User: The target is cytoplasmic arginine--tRNA ligase from Pseudocrenilabrinae, possibly just one domain: MLNINQRLQEVFGEAIRASCPELDNPPLSIAPSQQGKFGDYQCNSAMSMSQMLKAKGIKMNPREIAEKIITNLPDNELVQKTEVAGPFINIYLQKTFVSKQLSNLLINGVQPPPLPSKKK

The starting design is a 71-residue minibinder: SGEARRKLERAIRELKRVTAELERAIRELGYETPTEQAFLSYLRNNKFDDEEEALGMIASAKEIIEIIRSN

Computed backbone of the complex, before any changes:
């Protein structure tokens, strides 16, 4: 089953590492947006990255970092577009990709959903 | 420098005012906004000792307020 959050973390993780190679284990913070005006998901890693860079004597505000991350975003099928808003990256998913994955599940059969793992 | 310090102090006062407005805008949404709450926390807890940095944050906060309040 496609995990949108995991795929976004892979794509943005690569971009984040390429954008600020000076940082060890830069934070990867991606969450669903609760309003459509902020896209489908938001990445807010740039604020923590700015603090980490400042601690290393490098001045780069969160908006500059967010723009750099977008520049380094690898080609992918999942993200339709991105948009910098303040310190955030608003992420818009490719609707046709999501629809195609759902159609493939319906045509080729559906794996049972995983059982809740917290039972034990 | 006295001028540089005065400019920074003015920017910090403006940033505090805009931060309070951002908090108000977030509360008007009436539900959890974890990304915007993280920005609010960043503005409150981060030290801004450079005027350019503070002015950049003021601009970013105003942009988010406008997005929240747009229809």
């Amino acid at each position: 089953m496609l995990n949108i959050n995991q795929r976004l973390q892979e794509v943005f993780g690569e971009a984040i590492r390429a954008s600020c190679p000076e940082l060890d284990n830069p934070p990867l913070s991606i969450a669903p947006s609760q309003q459509g005006k902020f896209g489908d998901y938001q990445c807010n890693s740039a604020m923590s990255m700015s603090q980490m860079l400042k601690a290393k004597g490098i001045k780069m505000n969160p908006r500059e970092i967010a723009e750099k991350i977008i520049t380094n975003l690898p080609d992918n099928e999942l993200v339709q577009k991105t948009e910098v808003a303040g310190p955030f990256i608003n992420i818009y998913l490719q609707k046709t990709f999501v629809s195609k994955q759902l159609s493939n599940l319906l045509i080729n059969g559906v794996q049972p959903p995983p059982l809740p793992s917290k039972k034990k | 420098s006295g001028e540089a310090r005065r400019k920074l102090e003015r920017a910090i006062r403006e940033l505090k005012r805009v931060t309070a407005e951002l908090e108000r805008a977030i509360r008007e949404l009436g539900y959890e906004t974890p990304t915007e709450q993280a920005f609010l926390s960043y503005l409150r807890n981060n030290k801004f000792d450079d005027e350019e940095e503070a002015l950049g944050m003021i601009a970013s906060a105003k942009e988010i307020i406008e997005i929240i309040r747009s229809n």

Where does it sit?

Expert: Its second and third helices and nearby loops cover a target surface that includes nonpolar Phe38, Met47, Pro62, Pro87 and Phe88, polar Gln42 and Asn44, and positively charged Lys54, Lys59 and Arg63. All structures and binding outcomes here are computed estimates, and none has been measured.

User: In the first round, where does D49S stand relative to the starting design?

Expert: Behind it in predicted binding. The binder's loop residue Asp49 has no steady target contact, and serine only grazes the target's Lys54. The contacts don't explain the drop, though losing a negative charge near lysines may matter.

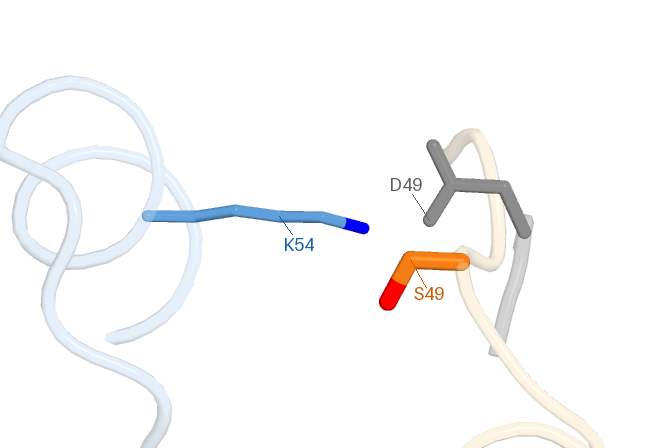
D49S near the target's Lys54, with the old side chain gray, the new one orange and target residues blue. Here and below, any dashes link polar atoms that lie close in one sampled model; the text follows the consensus of the predictions, so the two can differ.

User: Does E63A gain or lose affinity?

Expert: It loses a great deal of predicted affinity, and no reliable pose emerges. Glu63, on the binder's third helix, forms a salt bridge with the target's Arg63, rests against Ala85 and hydrogen-bonds to the Gly86 backbone. Alanine can make neither polar interaction, which probably removes an anchor.

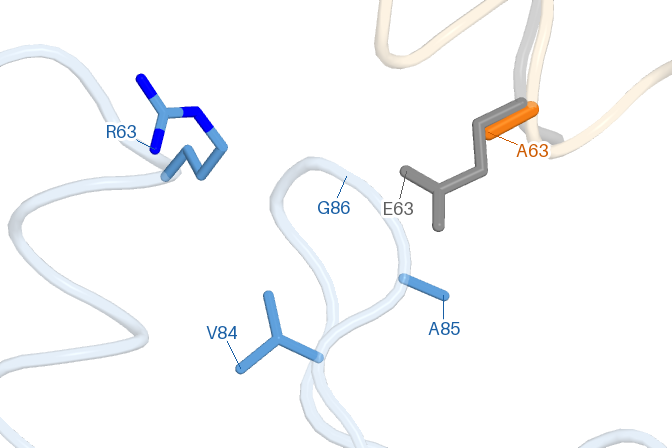
E63A with the target's Arg63, Val84, Ala85 and Gly86.

User: Can M57F be regarded as beneficial?

Expert: No, it is predicted to be very detrimental, leaving the binder's placement uncertain. Met57, on the third helix, lies against the target's Asn61 and Pro62. A flexible methionine can mold itself to that surface, whereas a rigid ring may not fit.

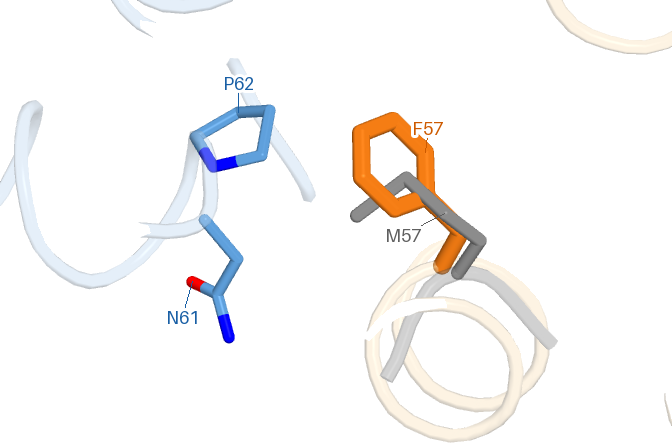
M57F laid onto the earlier design's pose, with the target's Asn61 and Pro62.

User: Where does S60D stand?

Expert: Ahead of the starting design in predicted binding, so it becomes the current lead. Ser60, on the binder's third helix, touches the target's Gly86. Aspartate keeps that contact and adds a salt bridge to the target's Arg63, already paired with the binder's Glu63. The extra charge pairing likely explains the gain.

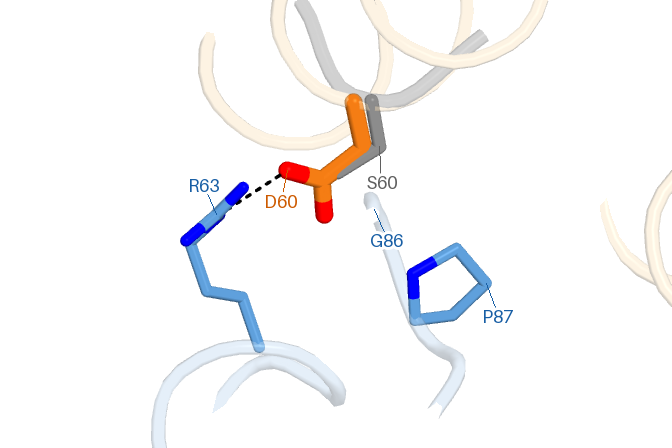
S60D with the target's Arg63, Gly86 and Pro87.

User: Starting from that design, does D60A gain or lose affinity?

Expert: It loses heavily in the predictions. Alanine still touches the target's Gly86 but gives up the Arg63 salt bridge, supporting the idea that charge matters here. The binder's Tyr31 and Thr35 also stop packing against the target's Gln34 and Asn44, respectively.

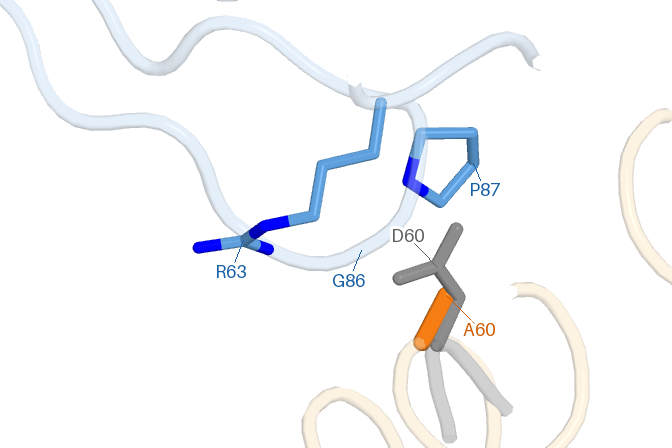
D60A with the target's Arg63, Gly86 and Pro87.

User: Is E53K beneficial for engaging the target?

Expert: No, it is computed to be highly detrimental, with no dependable pose. Glu53, on the binder's third helix, forms a salt bridge with the target's Lys54. Reversing its charge presumably turns attraction into repulsion.

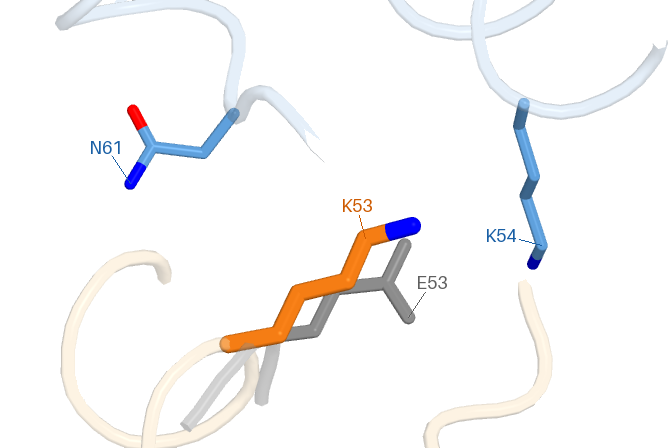
E53K with the target's Lys54 and Asn61.

User: Where does Y42K stand relative to the current lead?

Expert: Far behind in predicted binding, without a convincing pose. Tyr42, on the binder's second helix, nestles against the target's Met47, Gln51 and Pro62. A thin, charged lysine is probably a poor substitute for a broad ring on this largely nonpolar patch.

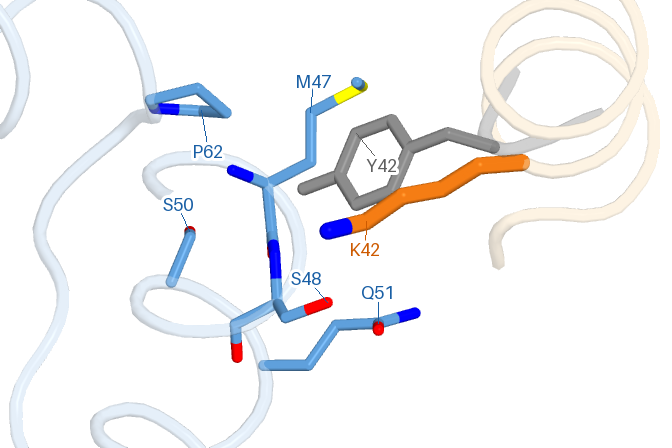
Y42K laid onto the earlier design's pose, with the target's Met47, Ser50, Gln51 and Pro62.

User: Does A38K gain or lose affinity?

Expert: Neither; predicted affinity is about the same, and the swap isn't kept. Ala38, on the binder's second helix, only brushes the target's Asn44 and Met47. Lysine packs against both and hydrogen-bonds to Asn44, but the cost of immobilizing a long side chain may offset that.

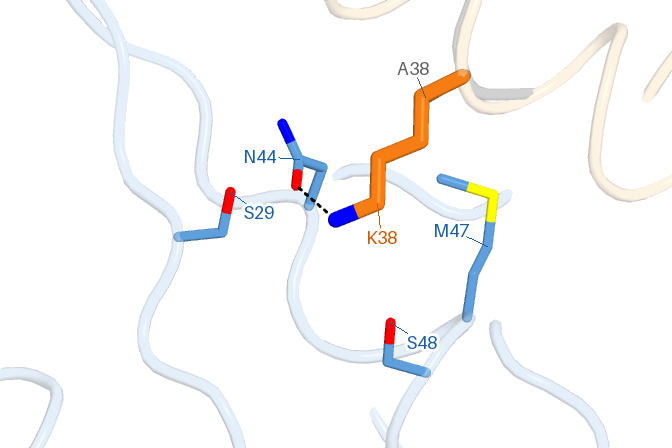
A38K with the target's Ser29, Asn44, Met47 and Ser48.

User: Can Y42T be considered beneficial?

Expert: No, it is expected to be very detrimental, and the binder finds no trustworthy pose. Threonine has a hydroxyl, like tyrosine, but is probably too short to span the target's Met47, Gln51 and Pro62 as the ring does.

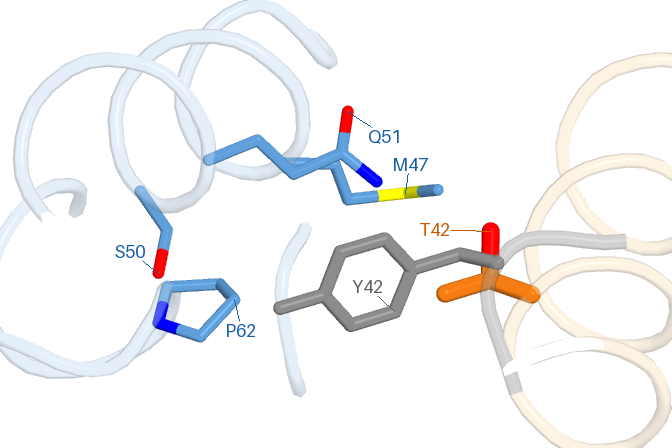
Y42T with the target's Met47, Ser50, Gln51 and Pro62.

User: How does D60M compare with the current lead?

Expert: It falls behind in predicted binding. Methionine lies against the target's Pro62, Arg63, Gly86 and Pro87, but cannot form the salt bridge. Elsewhere, the binder's Tyr42 gains a hydrogen bond to the target's Ser50 and its Asn46 meets Gln51, while its Met57 leaves Asn61. The drop is smaller than with alanine, suggesting that packing partly compensates for the lost charge.

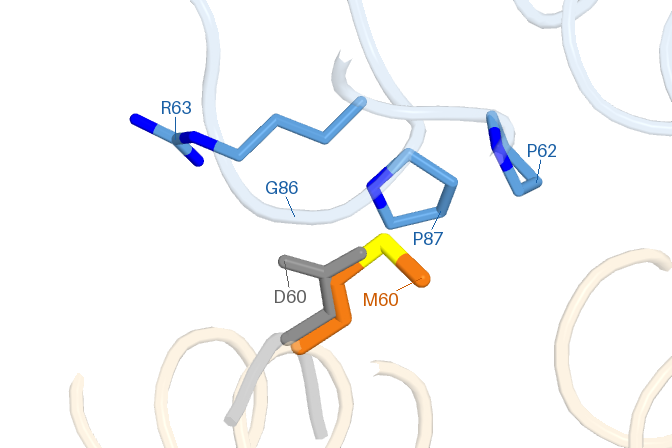
D60M with the target's Pro62, Arg63, Gly86 and Pro87.

User: Does E53F gain or lose affinity?

Expert: It loses predicted affinity. The binder trades its salt bridge with the target's Lys54 for packing against the target's Met60 and Asn61. Taken with E53K, this suggests an acid suits the position best, a neutral ring less well and a positive charge worst.

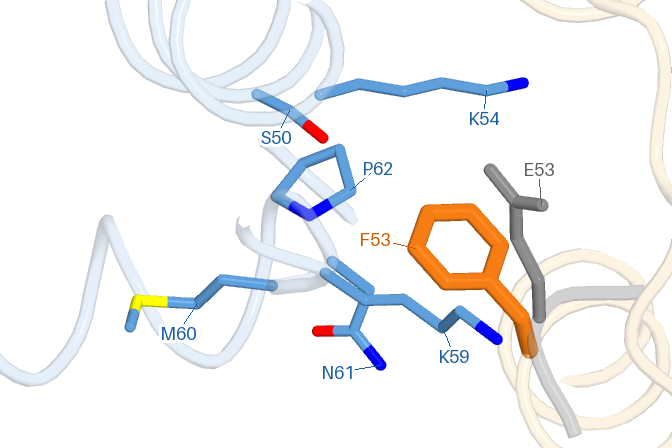
E53F with the target's Lys54, Met60 and Asn61.

User: Is Y42W beneficial?

Expert: No, it is modelled as strongly detrimental. Tryptophan keeps contact with the target's Met47 and Gln51 but loses Pro62. Being aromatic seems insufficient, and the larger ring system may be unable to sit as tyrosine does.

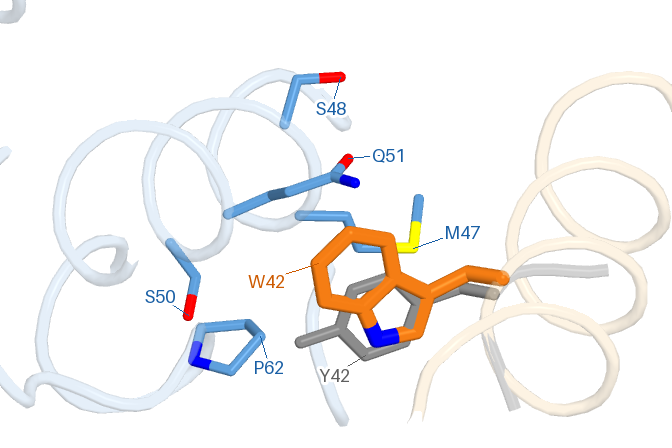
Y42W with the target's Met47, Ser50, Gln51 and Pro62.

User: Where does D50A stand?

Expert: Far behind the current lead in predicted binding, with no well-defined pose. Asp50, in the loop before the binder's third helix, forms a salt bridge with the target's Lys59. Alanine removes that pairing and might also unsettle the loop.

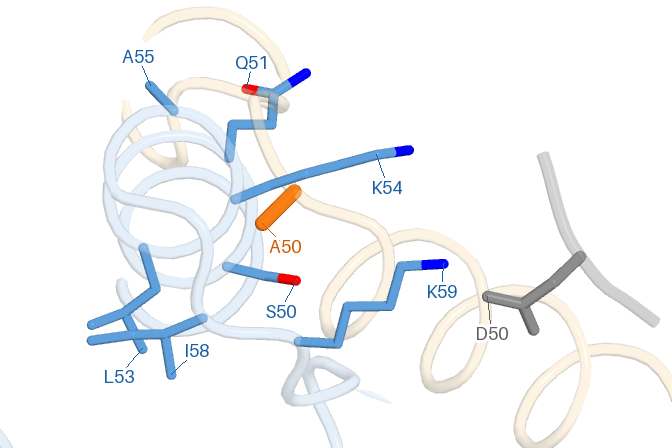
D50A laid onto the earlier design's pose, with the target's Lys54, Ile58 and Lys59.

User: Does Y42F gain or lose affinity?

Expert: It loses predicted affinity, though less than the other swaps at this position. Phenylalanine keeps the contacts with the target's Met47, Gln51 and Pro62, so ring shape appears important. The contacts don't explain the remaining gap. The missing hydroxyl might, since it can reach the target's Ser50, but that hydrogen bond isn't seen in the current lead.

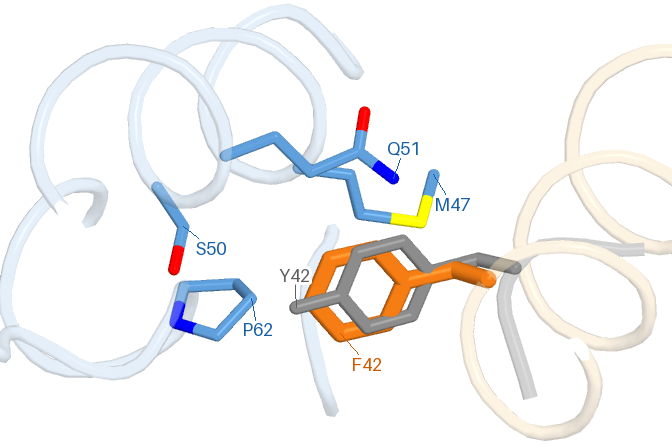
Y42F with the target's Met47, Ser50, Gln51 and Pro62.

User: Can F39Y be regarded as beneficial?

Expert: No, it is predicted to be inconsequential, so the current lead stays. At this position on the binder's second helix, either ring rests on the target's Met47, Pro87 and Phe88. The binder's Thr35 gains a hydrogen bond to the target's Asn44, while its Asp49 loses a salt bridge that it makes with Lys54 in the current lead.

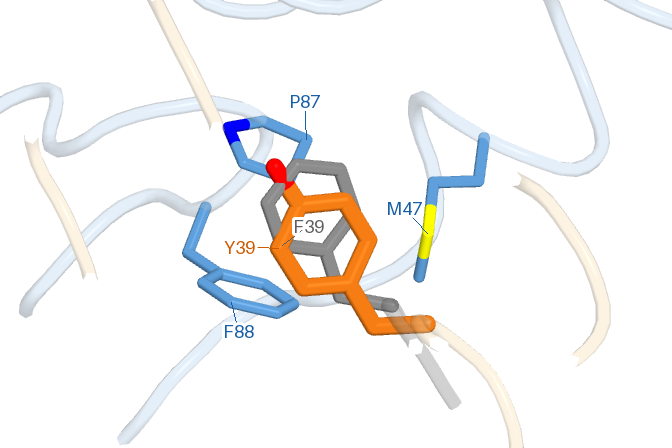
F39Y with the target's Met47, Pro87 and Phe88.

User: Where does T35N stand?

Expert: Ahead in predicted binding, and it becomes the current lead, with Asp60 retained. Thr35, on the binder's second helix, hydrogen-bonds to the target's Gln42 and touches Gln42, Asn44 and Phe88. Asparagine keeps all this and also hydrogen-bonds to Asn44, plausibly because its amide can both donate and accept.

The binder's Tyr42 gains a hydrogen bond to the target's Ser50 too, while its Tyr31, Asp49 and Ile68 lose contacts with Gln34, Lys54 and Phe38, respectively. The gain may therefore reflect more than the local bond.

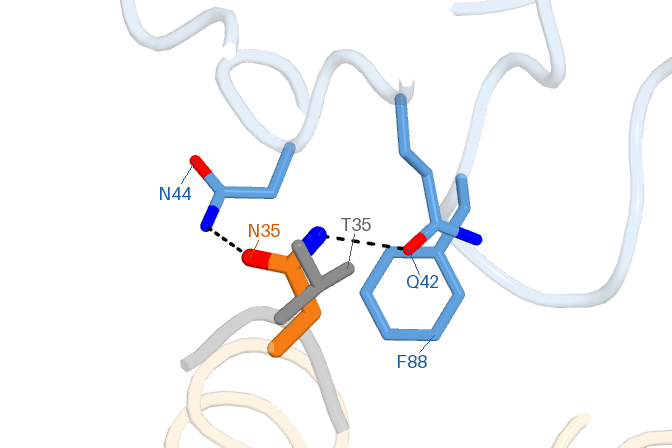
T35N with the target's Gln42, Asn44 and Phe88.

User: On that design, does D49Y gain or lose affinity?

Expert: It loses much of its predicted affinity, and no clear pose remains. In the current lead, the binder's Asp49 joins Asp50 in pairing with the target's Lys59. Tyrosine removes the charge and adds bulk to the loop. Serine also fared worse here earlier, so negative charge seems useful even though its partner varies.

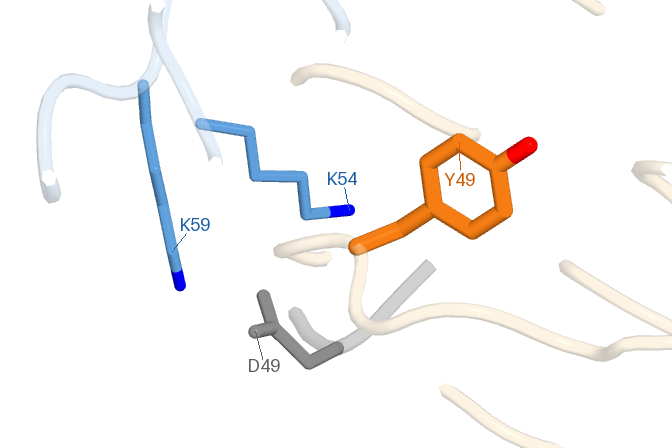
D49Y laid onto the earlier design's pose, with the target's Lys54 and Lys59.

User: Is F39M beneficial?

Expert: No, it makes little predicted difference and isn't carried forward. The binder's Phe39 now touches the target's Met47 and Pro87, and methionine reaches Phe88 as well. The binder's Tyr31 regains the target's Gln34 and its Asn46 hydrogen-bonds to Lys54, while its Met57 leaves Asn61. This position appears to accept various sizable hydrophobic side chains.

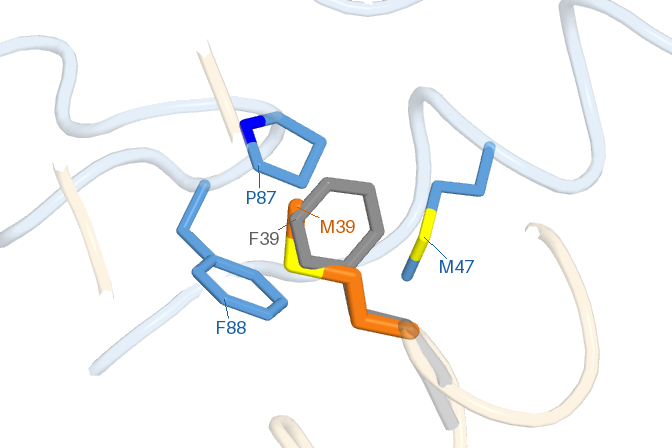
F39M with the target's Met47, Pro87 and Phe88.

User: Which design comes out best overall?

Expert: The one carrying T35N+S60D, which has a confidently modelled interface and is predicted to bind far better than the start.

Its sequence is: SGEARRKLERAIRELKRVTAELERAIRELGYETPNEQAFLSYLRNNKFDDEEEALGMIADAKEIIEIIRSN

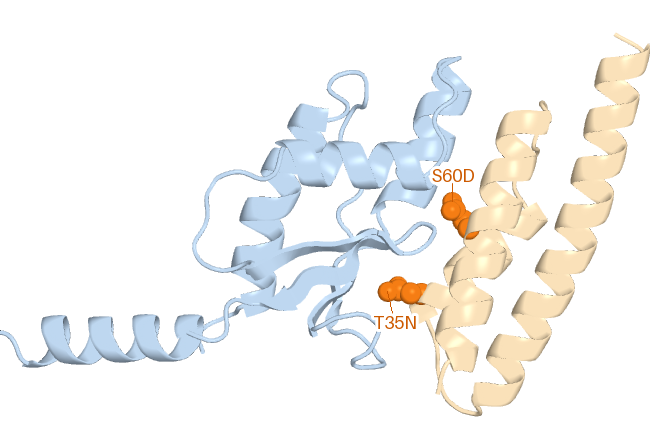
The whole final complex, with the target pale blue, the binder pale orange and the T35N+S60D side chains as orange spheres.

User: So what does this target want from a binder?

Expert: The predictions favor acids facing its positive charges: binder Asp60 and Glu63 at the target's Arg63, Glu53 at Lys54, and Asp49 and Asp50 near Lys59. Every swap that removes one of these acids fares worse, even when it adds packing.

They also favor closely fitted packing, with binder Tyr42 against the target's Met47, Gln51 and Pro62, and flexible Met57 against Asn61 and Pro62. At binder position 35, asparagine is preferred to threonine beside the target's Gln42 and Asn44. Position 39 accepts phenylalanine, tyrosine or methionine, and position 38 alanine or lysine. The binder's Tyr31, Lys47, Ile64, Ile67 and Ile68 also contact the target, but their preferences are untested.

The predictions argue against neutralizing or reversing the acids, putting phenylalanine at position 57, or replacing Tyr42, even with another aromatic residue.